Side-chain changes in a minibinder against a Streptomyces regalis protein

The starting design was a 66-residue minibinder that laid two helices across the strands of its target, a muconolactone isomerase domain-containing protein from Streptomyces regalis.

Target sequence: MDFLITAGAFKKAGADAYREEEDRVLDELRAEGVVSAAYRRTDGVGVLGFAHGTDLASVKAKLARLPFVAHGFMEFEFVEVVPV

Starting design: SYINMSDREFERLKEAIASIREIYLDAVRRYRNGEGVTARDVRDARDFLERLERIEAKVVRQRAES

In silico complex, binder last:
Amino acid sequence: MDFLITAGAFKKAGADAYREEEDRVLDELRAEGVVSAAYRRTDGVGVLGFAHGTDLASVKAKLARLPFVAHGFMEFEFVEVVPV
Amino acid sequence: SYINMSDREFERLKEAIASIREIYLDAVRRYRNGEGVTARDVRDARDFLERLERIEAKVVRQRAES
């Protein structure tokens, strides 16, 4: 299954302390094929990308490895997408 | 094929399209100005935008037909 993923503005301050770990975990998720695209918005509103997995619950669990998700700085919304 | 998308999901899709369009246009400008953006960066952002636009167009057609 394939998902458009979006997250809005951070829910609390302090995310910058996790920047290096966030980048490292994102690289791991890309290498695992869980994330195929990721962009940070230029206005600092948040992120958007594509995620892949067996089902929504599996993708959510894998994305929860990201420190920004695990520590409650951001929460993804999911839109299932199909090839066109 | 049919795309079953809720109103909330469609709003998120339209917001994502607006966001990636801004990222793509900024990448094009920076590439033209030699500001550390590669042709690959521009192409990747364009491809992401175009994929989302194809999905949006299909949903719009389906809703107009129902």

Nothing was tested at the bench; all structures and effects on binding were computed.

In the binder's first helix, Arg8 and Arg12 formed salt bridges with target Glu77, while Ile20 and Ile23 rested on target Tyr39. The second helix set Phe48, Leu52 and Ile55 on a largely nonpolar surface that included target Leu4, Leu48, Phe50 and Val81.

The first variant changed Glu22, which had no stable contact, to Met, and Leu52, which lay against target Leu4 and Phe50, to Trp. Its predicted affinity fell far below that of the starting design. No reliable pose emerged, possibly because the indole was too large for the site.

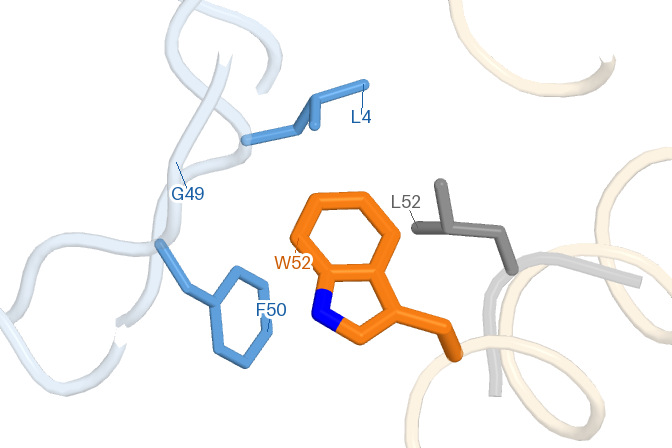
Leu52 to Trp near target Leu4, Gly49 and Phe50, with the old side chain gray, the new one orange and target residues blue. Dashes in these pictures mark polar contacts in a single prediction; the text goes by what most predictions agree on, which may be fewer bonds.

In the first helix, Glu9 to Gln was paired with Ser19 to Ala; the original residues touched target Val79 and Leu48, respectively. The pair was predicted to be roughly affinity-neutral and was not kept. Both contacts persisted and Ala19 also reached target Arg41, suggesting that the charge at position 9 was dispensable for packing.

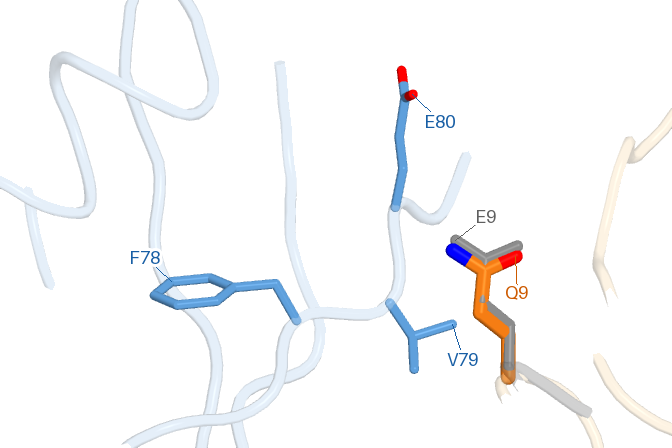
Glu9 to Gln beside target Phe78, Val79 and Glu80.

Next, Asp26, which grazed target Thr42, became His, and Leu52, on target Leu4 and Phe50, became Val. In modelled binding, the starting design held a large advantage. The variant could not be placed with confidence; valine may have been too short to fill leucine's space.

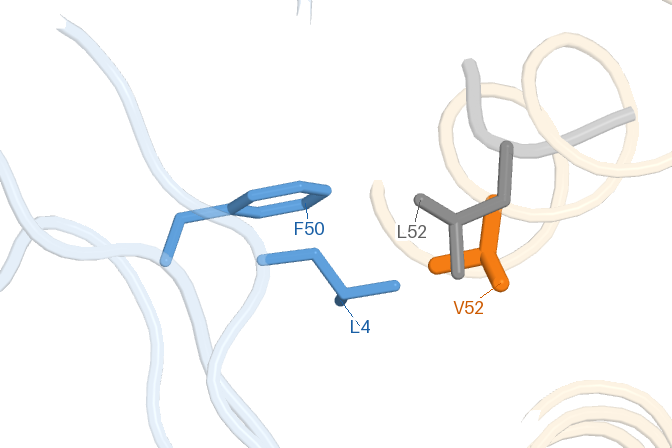
Leu52 to Val beside target Leu4 and Phe50.

Ala16 to Gly removed a first-helix methyl group from target Leu4, while Asp44 to Asn neutralized a second-helix residue that brushed target Tyr39. The computed affinity exceeded that of the starting design, and this variant became the working design. Gly16 only skimmed target Leu48, but binder Ile20 and Leu52 now packed against that residue, and Asn44 made a backbone hydrogen bond to target Tyr39. The helices may have settled more favorably, although some contacts were lost and neither change was isolated.

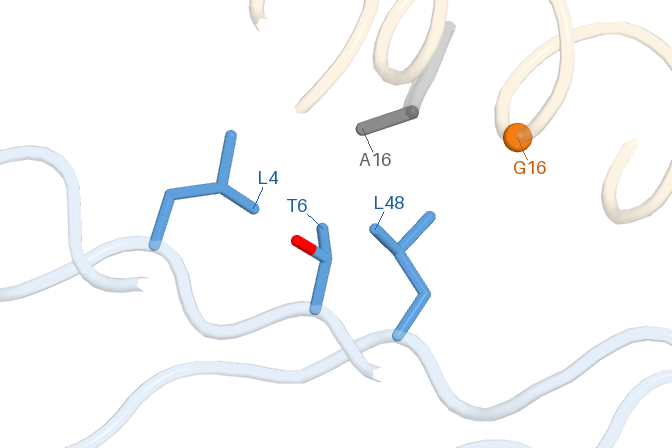
Ala16 to Gly near target Leu4, Thr6 and Leu48.

Gly16, lightly touching target Leu48, was then returned to Ala, and Ala45, whose backbone hydrogen-bonded to target Tyr39, became Pro. The prediction classed the pair as strongly affinity-reducing. Ala16 regained target Leu4, while Pro45 met Tyr39 without the hydrogen bond. Proline, which lacks an amide hydrogen, may have distorted the second helix.

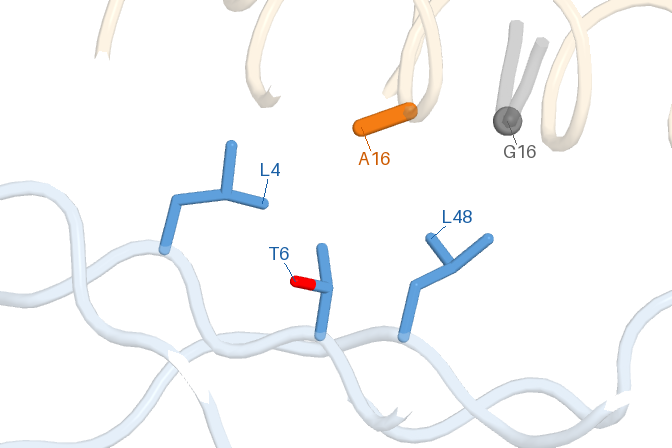
Gly16 to Ala near target Leu4, Thr6 and Leu48.

Another variant combined Ala45 to Pro, again at the bond to target Tyr39, with Gln62 to Glu, at a position without steady contacts. Predicted binding favored the working design by a wide margin. Glu62 stayed free and the hydrogen bond again disappeared, making the shared proline the likeliest cause of both losses.

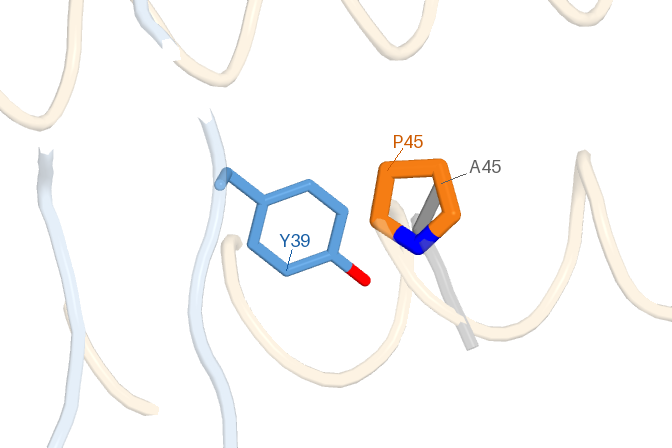
Ala45 to Pro beside target Tyr39.

Asn44, with its backbone bond to target Tyr39, was reverted to Asp, and the free Gln62 again became Glu. The expected affinity trailed that of the working design. Asp44 scarcely reached Tyr39, and binder Ile20 and Leu52 left target Leu48. Looser seating or the added negative charge could have been responsible.

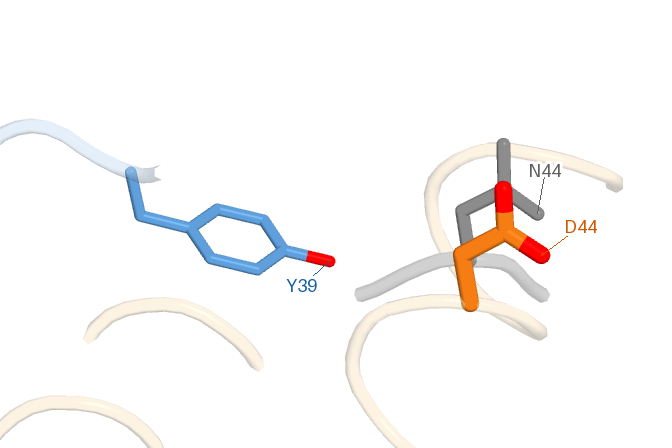
Asn44 to Asp beside target Tyr39.

The same Asn44 to Asp change at target Tyr39 was then paired with Arg40 to Glu, at a second-helix position lacking stable contacts. This combination was computed to be about affinity-neutral and was set aside. Glu40 stayed free, and Asp44 retained the backbone bond, which therefore did not appear to require asparagine.

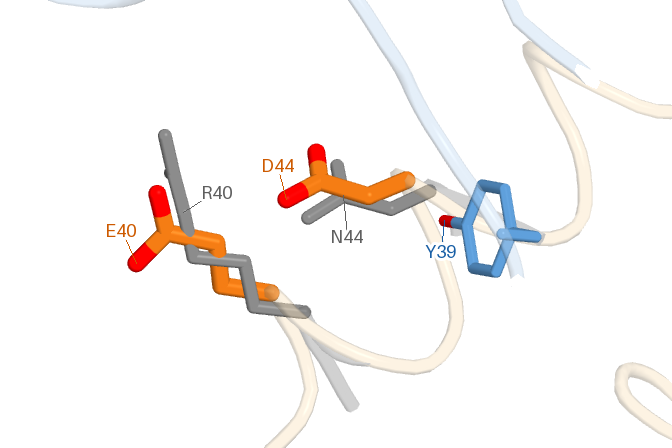
Asn44 to Asp and Arg40 to Glu, with target Tyr39.

Glu15, which grazed target Arg41, was changed to Thr, and Leu52, now on target Leu48 and Phe50, to Phe. The predicted advantage lay heavily with the working design. No dependable pose was found; as with tryptophan, an aromatic ring may have crowded position 52.

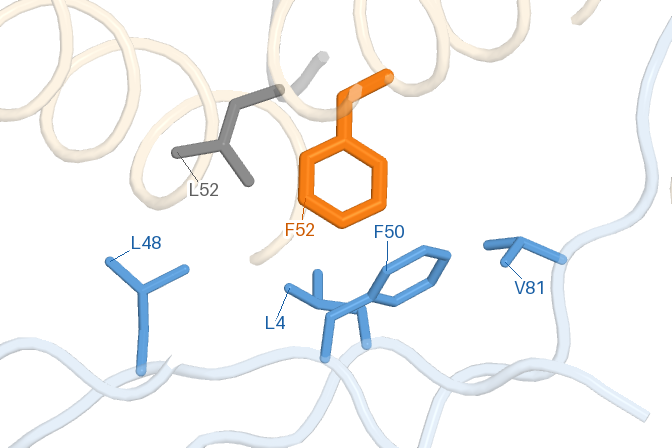
Leu52 to Phe among target Leu4, Leu48, Phe50 and Val81.

Phe48 to Ala shortened a side chain spanning target Ala37, Tyr39, Leu48, Gly49 and Phe50, and Ile55 to Ser replaced one resting on target Phe50 and Val81. The modelled affinity fell far short of the working design's. The variant had no convincing placement, probably because so much nonpolar surface had been removed.

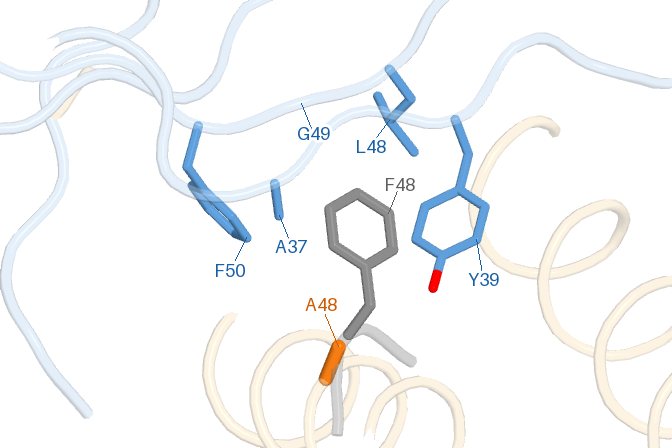
Phe48 to Ala, laid onto the earlier design's pose, with target Ala37, Tyr39, Leu48, Gly49 and Phe50.

Ala18 to Pro, in the first helix, was combined with Arg40 to Glu; neither original residue held a steady target contact. The pair was predicted to be affinity-enhancing, and both changes entered the working design. The new residues also stayed clear of the target, and binder Ile20 and Leu52 lost target Leu48, so the contacts did not explain the gain.

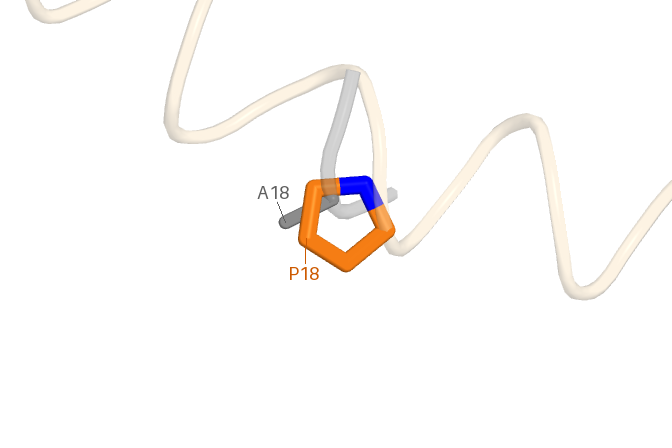
Ala18 to Pro, with no target residue close enough to draw.

Glu22, by now hydrogen-bonded to target Thr42, became Asp, and Phe48, spread over the patch around target Tyr39 and Phe50, became Leu. Computed binding strongly favored the working design. Asp22 hardly reached Thr42, the new leucine missed target Leu48 and Gly49, and binder Ala45 left Tyr39. Both replacements were plausibly too short.

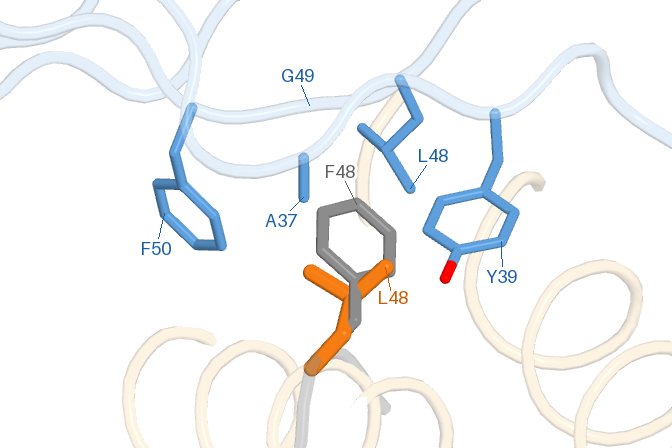
Phe48 to Leu with target Ala37, Tyr39, Leu48, Gly49 and Phe50.

Ser19 and Arg54 were both changed to Tyr. The serine had touched target Arg41 and hydrogen-bonded to target Thr42, and the arginine had bonded to the backbone of target Val84. Predicted affinity lagged far behind that of the working design. Tyr19 bonded to Arg41 and met target Tyr39, and Tyr54 still lay on Val84, but the original hydrogen bonds were gone. Binder Glu22 and Ile23 also lost Thr42, suggesting that added bulk displaced the helix from that loop.

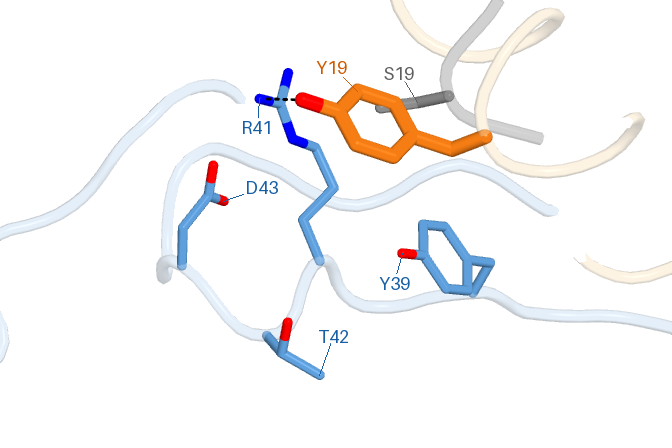
Ser19 to Tyr near target Tyr39, Arg41, Thr42 and Asp43.

Gly16, just reaching target Arg41 and Leu48, was changed to Leu, and the noncontacting Pro18 to Asp. The pair was modelled as severely affinity-reducing. No trustworthy pose resulted, perhaps because leucine could not fit where the helix ran close to the strands, though losing the proline may also have mattered.

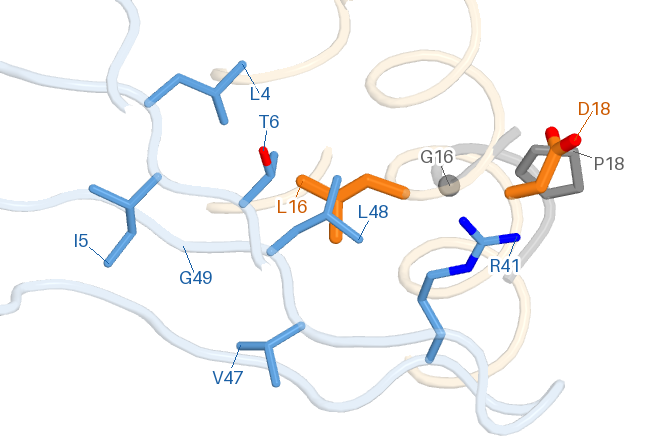
Gly16 to Leu and Pro18 to Asp, laid onto the earlier design's pose, near target Leu4, Thr6, Arg41 and Leu48.

Ile20, on target Tyr39, became Thr, and Leu52, on target Phe50, became Ile. The working design had a large predicted advantage. Ile52 touched target Leu48 and Phe50, but Thr20 only brushed Leu48, binder Ala45 left Tyr39, and binder Arg8 lost its salt bridge. Poorer cover of Tyr39 or beta branching at position 52 could have accounted for the loss.

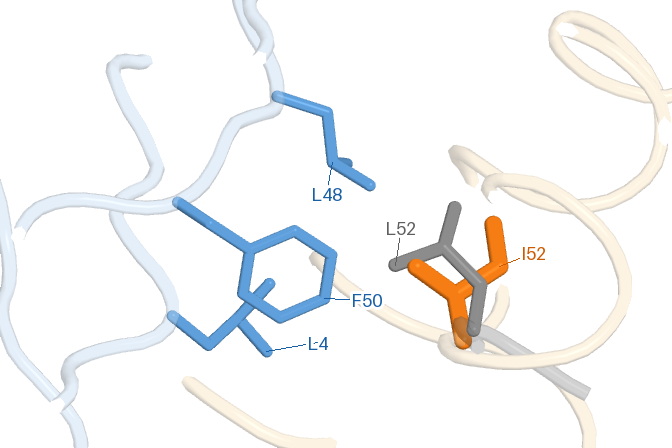
Leu52 to Ile beside target Leu4, Leu48 and Phe50.

Arg12, which touched target Thr6 and paired with target Glu77, was changed to Asn, as was Glu15, at the edge of target Arg41. The expected affinity about equalled that of the working design, which was retained. Asn12 only grazed Arg41 and Glu77, while Asn15 made a backbone hydrogen bond to Arg41. The lost salt bridge was apparently either minor or compensated.

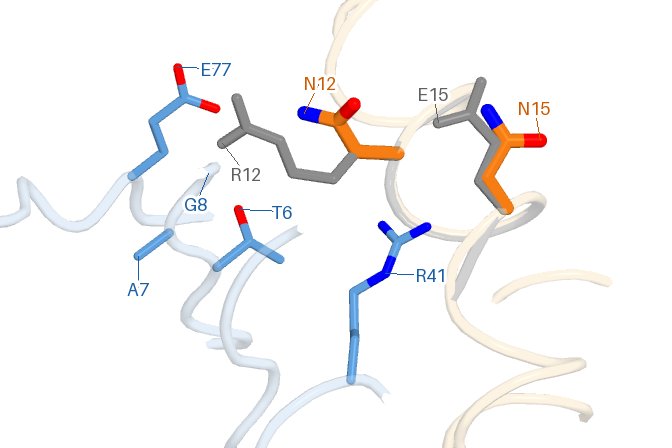
Arg12 to Asn and Glu15 to Asn near target Thr6, Arg41 and Glu77.

The best design overall carried Ala16 to Gly, Ala18 to Pro, Arg40 to Glu and Asp44 to Asn. It had a confidently modelled interface and was predicted to bind far better than the starting design.

Final design: SYINMSDREFERLKEGIPSIREIYLDAVRRYRNGEGVTAEDVRNARDFLERLERIEAKVVRQRAES

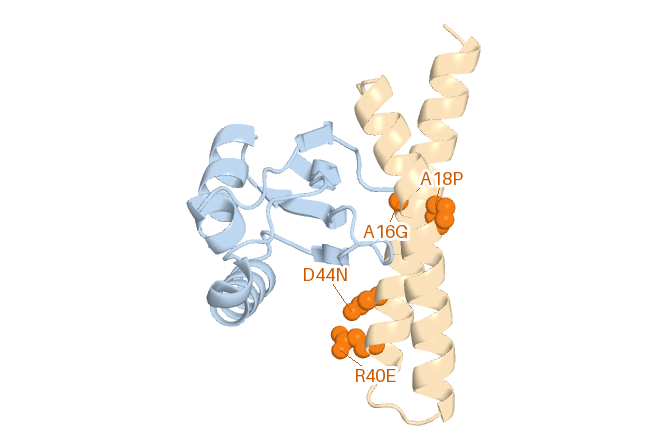
The final complex, with the target pale blue, the binder pale orange and side chains that differ from the start as orange spheres.

Overall, the predictions favored a nonpolar binder core on the target's strands: a broad aromatic ring at position 48, leucine at 52, and isoleucines at 20 and 55, covering target Tyr39, Phe50 and their neighbors. Around it, the preferred design had glycine at 16, small polar Ser19 and long Glu22 bonding to target Thr42, Arg54 reaching target Val84, and Arg8 paired with target Glu77. Binder positions 9, 12 and 15 tolerated the neutral amides tried. The predictions disfavored variants with bulk at 16 or 19, smaller residues at 48, any tested replacement for Leu52, or proline at 45, where the backbone bonded to target Tyr39. Because changes always came in pairs, each single-position preference remained an inference.